Mutating a minibinder against a DUF3243 domain-containing protein

The target is a DUF3243 domain-containing protein from Bacillota.

Target sequence: MNTSHITEGLDPRKAALINNFANIAKGKGSDEMLPLLLAVSNKAKKEGISFTQDETNAIINILRDDMNPEQQGKLDLFMQMLKNA

Starting minibinder: QSFEILFLLFFVKALKSGDEKAIIAIMAIVLYFQTGGDPEEARREFRRLFRENPEFFDSDFSEEEFEEIFFRSLEQ

Folding the sequences together gives this model.
């Protein structure tokens, strides 16, 4: 995953988090990624790293532009799930 | 809120690779956190989403097979 579009203009700590995730995720399958995602997420929570709604929306728009309509629909459903939390 | 970005990135990776098991697993974990760690409530929410959005879920798996993937994901 190329993260340069996503991290452009972000606070350096937020950019480092995304880049670290991308580096660790290199060459890993989905089965190996879930435990890692949970561990990284918990660490980010403990360190108080969070993204604003504007930052989140900008990242979503970048990712969405690289998708076909079926993928966009699934992403939109996932985003709806996150908002209902 | 910062966790949503990481889940989003992982979800996008799964979408682009077509890895439906990963897609289901990520959704299961999100629902588990949203229900305060209640696997039965998370299971009910997953069934609702599955039934309301049949066109977004690959038909290669039955509802029971999706539920099995869901529970296996929570065991990890």
């Amino acid at each position: 995953m190329n993260t340069s579009h996503i991290t452009e203009g972000l606070d350096p700590r937020k950019a480092a988090l995304i880049n670290n995730f991308a580096n660790i995720a290199k060459g890993k399958g989905s089965d190996e990624m879930l435990p890692l995602l949970l561990a990284v997420s918990n660490k980010a929570k403990k360190e108080g790293i969070s993204f604003t709604q504007d930052e989140t929306n900008a990242i979503i728009n970048i990712l969405r532009d690289d998708m076909n309509p079926e993928q966009q629909g699934k992403l939109d459903l996932f985003m709806q799930m996150l908002k209902n939390a | 809120q910062s966790f949503e970005i990481l889940f989003l990135l992982f979800f996008v990776k799964a979408l682009k690779s077509g890895d439906e098991k990963a897609i289901i697993a990520i959704m299961a974990i999100v629902l588990y956190f949203q229900t305060g760690g209640d696997p039965e409530e998370a299971r009910r929410e997953f069934r609702r989403l599955f039934r309301e959005n049949p066109e977004f879920f690959d038909s290669d798996f039955s509802e029971e097979e999706f539920e099995e993937i869901f529970f296996r994901s929570l065991e990890q």

Every structure and effect described here was computed by a prediction model rather than measured.

The first variant, S73A, was predicted to bind about as well as the starting design. The serine, in binder helix 4, had no consistent target contact, and alanine only grazed target L34. The starting design stayed on as the current lead.

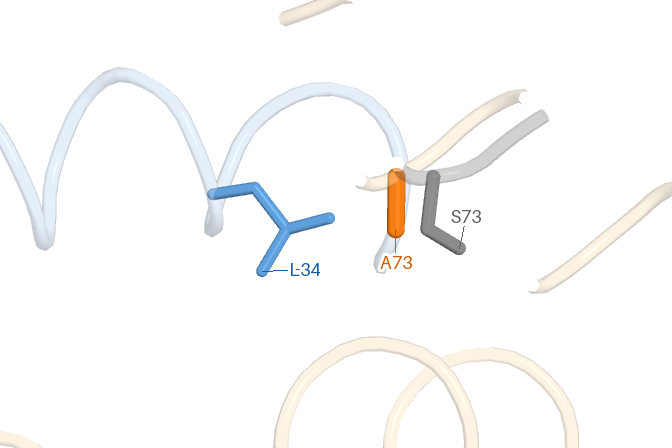
S73A beside target L34, with the old side chain in gray, the new one in orange and target residues in blue. Only one of the repeated predictions is pictured each time, with dashes for its possible hydrogen bonds; the description keeps to bonds found in a majority of the models.

F3I+L9I+F11M, all in helix 1, also left predicted binding essentially unchanged and was not kept. Binder position 3 went from brushing target S41 to resting against K45. I9 retained target I18 but lost M1 and F21, while M11 retained F78 but lost K74 and L75.

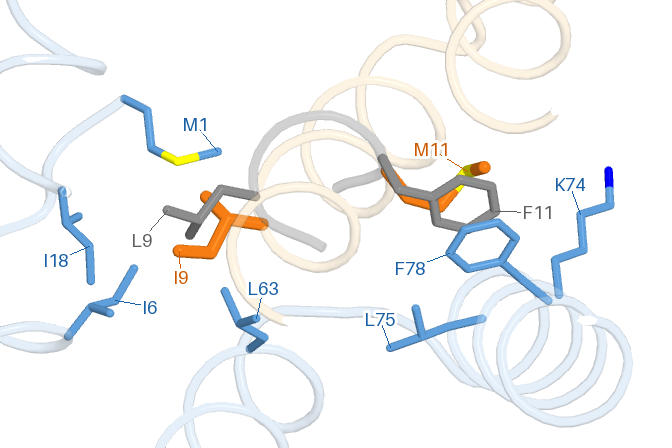
L9I and F11M among target M1, I18, K74, L75 and F78.

F61V made no real difference to predicted binding. Neither side chain at this binder loop position made lasting contact with the target, and the mutation was dropped.

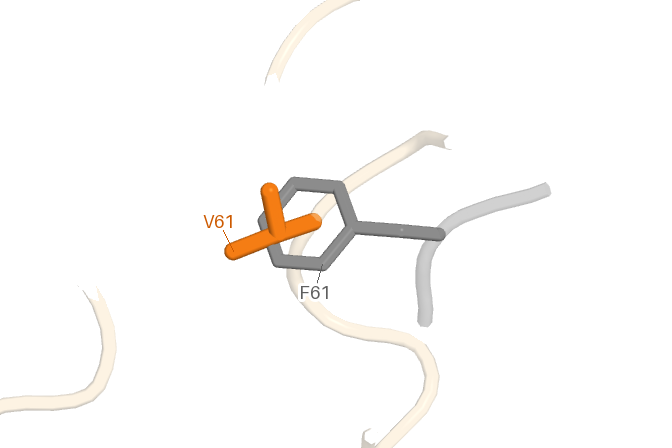
F61V, with no target residue near enough to be drawn.

F10M+F11M+I26V was predicted to bind better and became the current lead. M10 kept target F21, M33 and L37 while giving up S30, and M11 again held only F78. In helix 2, V26 added target M33 to its contact with F78, and binder L8 now reached F78 and L82. Flexible methionines and a smaller valine may have let the hydrophobic surfaces settle together, though no single mutation can be credited.

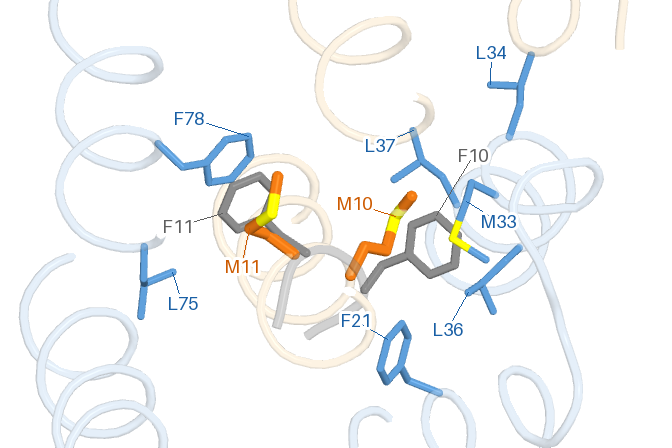
F10M and F11M with target F21, M33, L37, L75 and F78.

I23R improved predicted binding further and was carried forward. The isoleucine in helix 2 had no regular partner, whereas arginine lay against target K74. Both are positively charged, so any direct benefit probably came from their long aliphatic stems packing together.

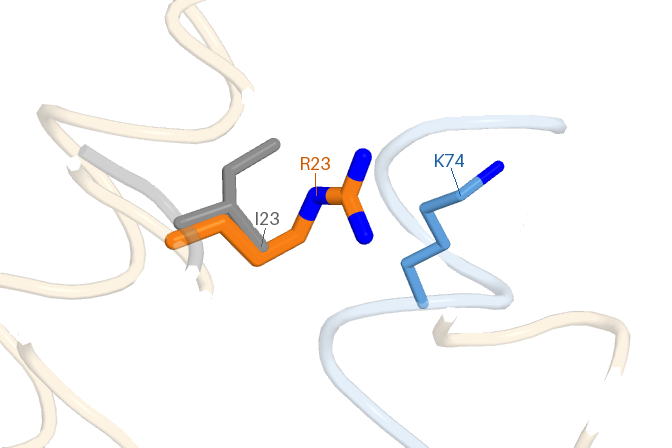
I23R next to target K74.

With L8K+R23A, the binder was predicted to bind worse, so the current lead stood. In helix 1, K8 still touched target I60, M79 and L82 but lost F78, and A23 no longer reached K74. Either a charge in a hydrophobic patch or the removal of the helpful arginine could account for this.

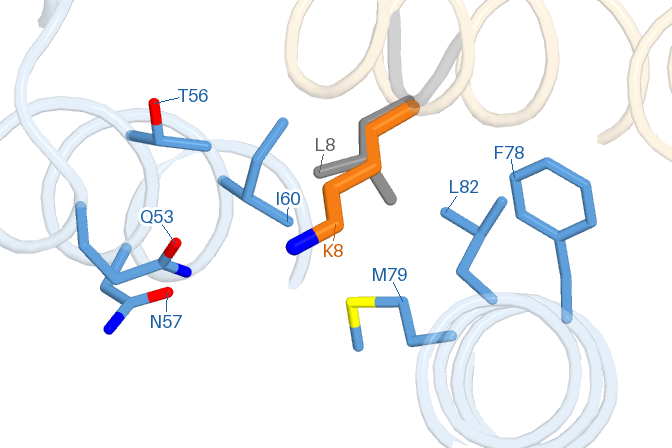
L8K amid target I60, F78, M79 and L82.

I5V+V12Q+K13I came out about level in predicted binding and was not adopted. V5 preserved the packing on target F51, T56 and I59. Q12 lost target L75 but gained M1 and a hydrogen bond to D66. I13 exchanged the lysine's contact with target A25 and its hydrogen bond to the K28 backbone for M1. These gains and losses may have cancelled.

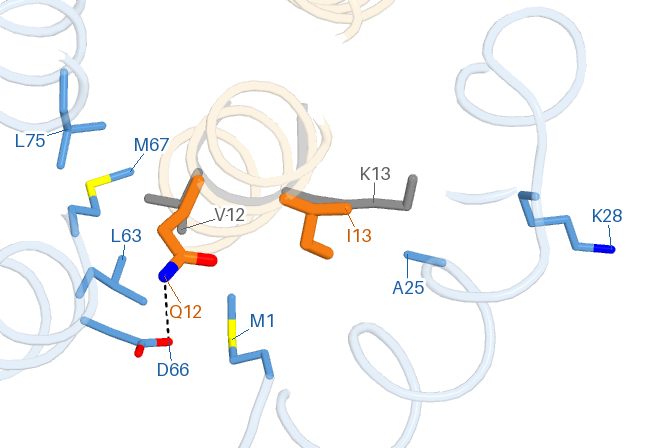
V12Q and K13I with target M1, A25, K28, D66 and L75.

F33M was predicted to bind much like the current lead, which stayed in place. The phenylalanine in helix 2 had touched target L37, and methionine spread to L34 and L38 as well, while binder V30 lost target L82. Touching more residues did not by itself help.

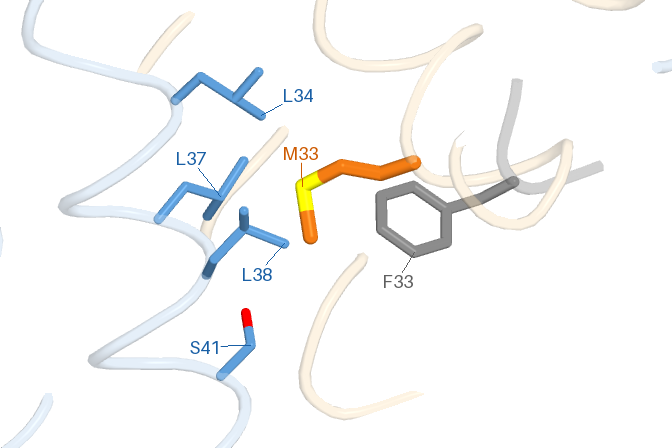
F33M alongside target L34, L37 and L38.

M11F+F33L was predicted to bind worse and was discarded. The restored F11 regained target K74 and L75, but neighboring binder V12 lost L75, and binder L15 lost its backbone hydrogen bond to target Q71. L33 let go of target L37. The ring at 11 may have displaced its neighbors, or leucine may have been too short at 33.

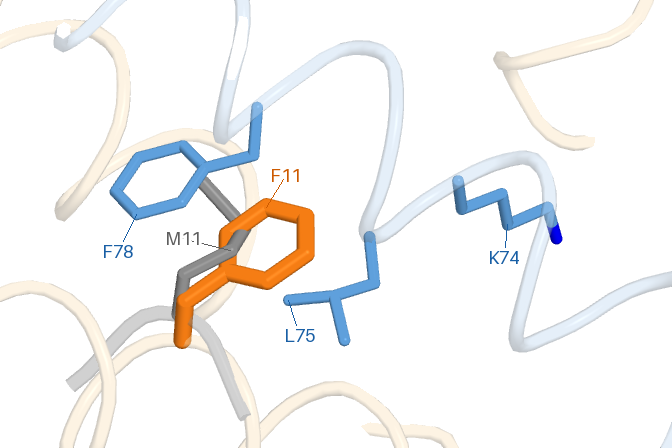
M11F facing target K74, L75 and F78.

Predicted binding improved with L49F+Q76W, which became the current lead. In helix 3, F49 added target L77 to the leucine's contact with M81. At the binder's C-terminus, W76 settled on target L34, where glutamine had found no steady partner. Both aromatics plausibly covered more hydrophobic surface, but they were not tried separately.

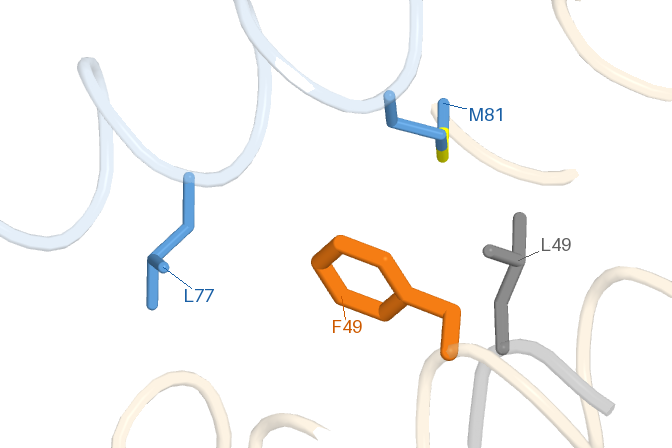
L49F against target L77 and M81.

F7L was predicted to bind worse and was not kept. Both side chains at this helix 1 position touched target L37, so the local contacts explain little. Elsewhere, binder F3 lost target S41 and binder K13 lost its hydrogen bond to the target's K28 backbone, suggesting that the ring helped seat the helix.

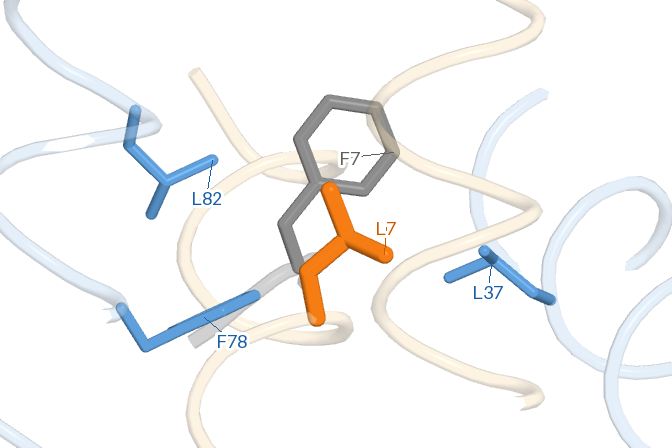
F7L with target L37, F78 and L82.

F3I+E75G also weakened predicted binding and was set aside. I3 held target L37 but lost S41, and binder position 75 had no stable target contact before or after. F3I had appeared earlier in a neutral combination, so the cost might depend on context or come from glycine loosening the tail beside binder W76.

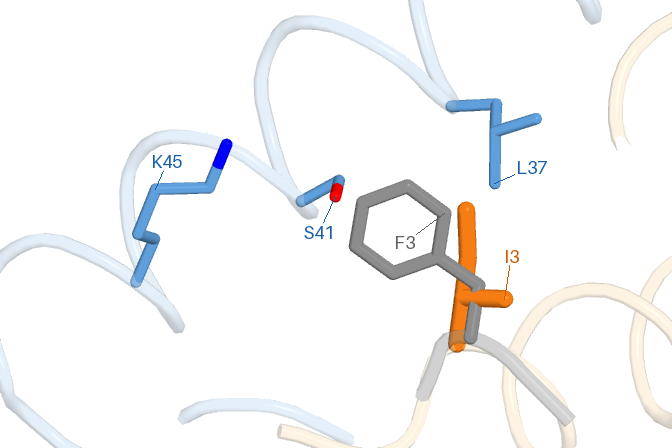
F3I near target L37, S41 and K45.

L9S was predicted to bind far worse, leaving the current lead unchanged. The leucine had rested on target F21, whereas serine lost that contact and only skimmed L34 and L37. Binder F3, L6 and K13 lost contacts too. A small polar side chain probably could not replace the leucine as a hydrophobic anchor for helix 1.

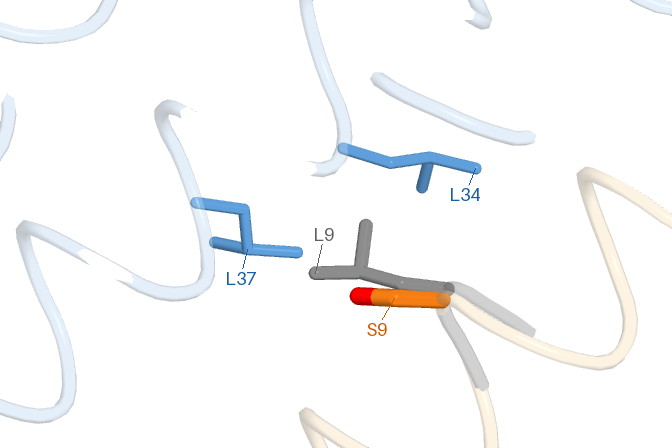
L9S with target L34 and L37, the old binder overlaid on the new pose.

For L8I+L9I, the prediction was worse binding, and neither mutation was retained. I8 lost target F78, although I9 added M1 and I18 to F21. Binder I5 also lost target T56. Adjacent beta-branched residues may have suited the helix less well than leucines did.

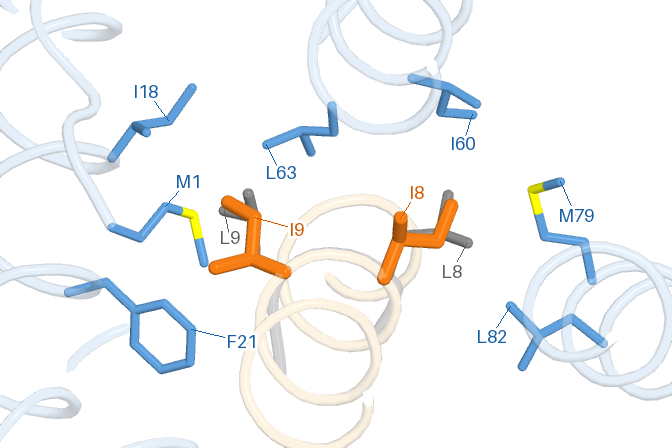
L8I and L9I among target M1, I18, F21, I60, M79 and L82.

I5D+L9F was predicted to bind far worse and was dropped. Binder I5 had sat against target F51, T56 and I59, and L9 against F21. The variant could not be placed with confidence, so its new contacts are unknown. Burying aspartate in a largely nonpolar site is a likely problem, though the bulkier F9 may have contributed.

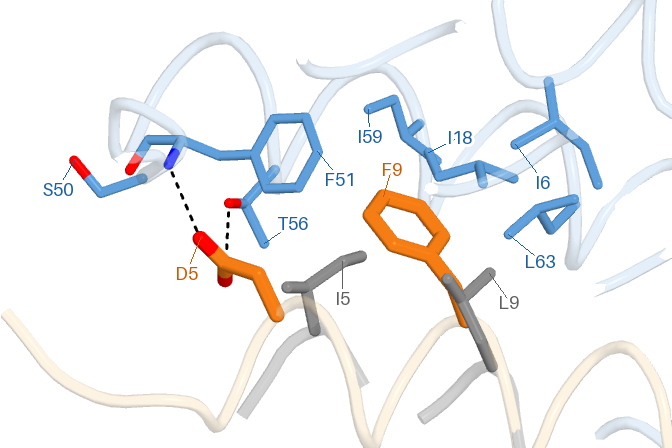
I5D and L9F with target I18, F51, T56 and I59.

K13A+R23P caused a large drop in predicted binding and went no further. A13 lost target A25 and the hydrogen bond to the K28 backbone, while P23 lost K74. Proline may also have distorted helix 2, where binder A25, V26 and V30 all lost contacts. Since K13 had been replaced in a neutral variant, position 23 is the stronger suspect.

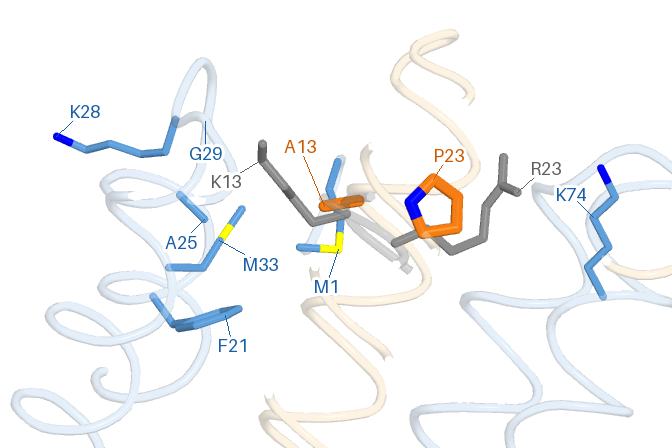
K13A and R23P with target A25, K28 and K74.

L6D+L9V was predicted to bind far worse than the current lead, which remained. Binder L6 had packed against target L37, V40 and S41. In a shifted pose, D6 formed a hydrogen bond to target S41 and a salt bridge with K45, while V9 moved from F21 to L34 and L38. The polar bonds apparently did not make up for the lost hydrophobic fit.

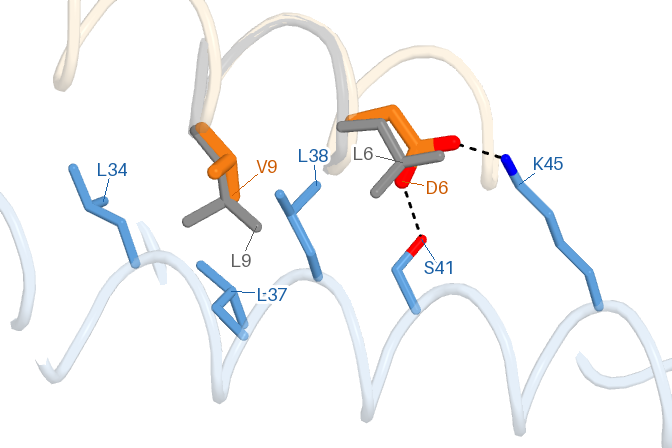
L6D and L9V with target L34, L38, S41 and K45, the old binder overlaid on the new pose.

F50R+S73A was predicted to bind better and took over as the current lead. Binder position 50, in helix 3, had no steady target contact in either form, and A73 again only grazed target L34. Binder R72, however, gained a salt bridge with target D31. S73A alone had been neutral in the starting design, so F50R or the new context may have mattered, perhaps by repositioning helix 4.

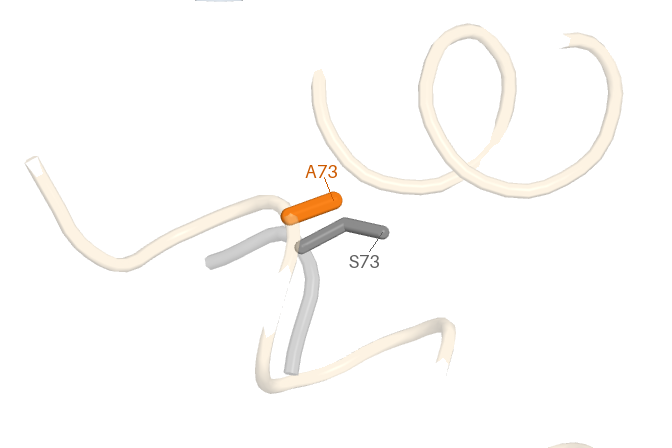
S73A, shown without target residues because none lies close enough.

S2L+L8I+L9I lowered predicted binding and was not adopted. In the binder's N-terminal loop, L2 reached target L17, V40 and F51, where serine had no lasting contact. I8 added target L75 and I9 kept F21, but binder F3, L6 and V12 lost target L37, S41 and L63, respectively. As before, the paired isoleucines may have disturbed the seating of helix 1.

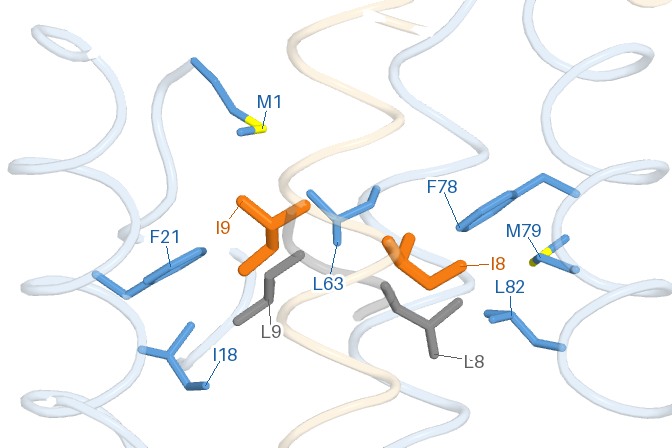
L8I and L9I surrounded by target F21, L63, F78, M79 and L82.

The best design overall carried F10M+F11M+I23R+I26V+L49F+F50R+S73A+Q76W. It was predicted to bind far better than the starting design, with a confidently modelled interface.

Final minibinder: QSFEILFLLMMVKALKSGDEKARIAVMAIVLYFQTGGDPEEARREFRRFRRENPEFFDSDFSEEEFEEIFFRALEW

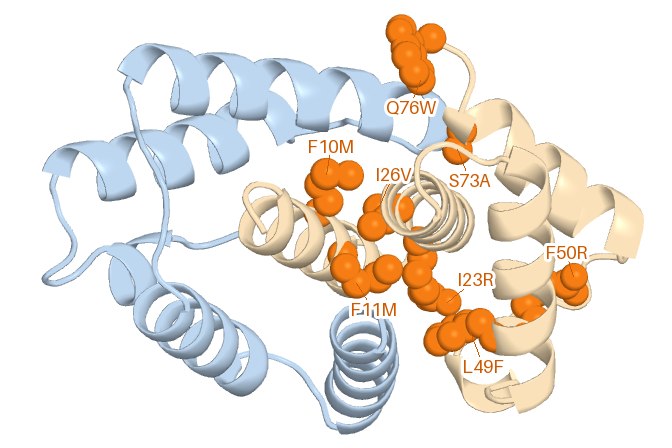
The whole final complex, with the target in pale blue, the binder in pale orange and side chains that differ from the start as orange spheres.

For this target, the predictions favor a well-fitted hydrophobic face on binder helix 1. That means isoleucine or valine at 5 against target F51, T56 and I59, leucine at 6 and phenylalanine at 7 against L37, leucine at 8 against I60, F78, M79 and L82, and leucine at 9 against F21. Methionines at binder positions 10 and 11, introduced together with V26, suit the surface formed by target F21, L37 and F78.

Beyond that helix, the predictions favor nonpolar helix 2 residues over target M33, F78 and M81, arginine at 23 along target K74, and, as a pair, aromatics at 49 and 76 covering target L77, M81 and L34. The best model also has salt bridges from binder K16, D58 and R72 to target D66, K74 and D31, respectively, though none was tested in isolation.

The clearest things to avoid, by these predictions, are serine at binder position 9 and leucine at 7. Charges at 5, 6 or 8, proline at 23 and paired isoleucines at 8 and 9 also look unfavorable, on evidence from combined mutations. New contacts are worth little if they unseat the hydrophobic packing already there.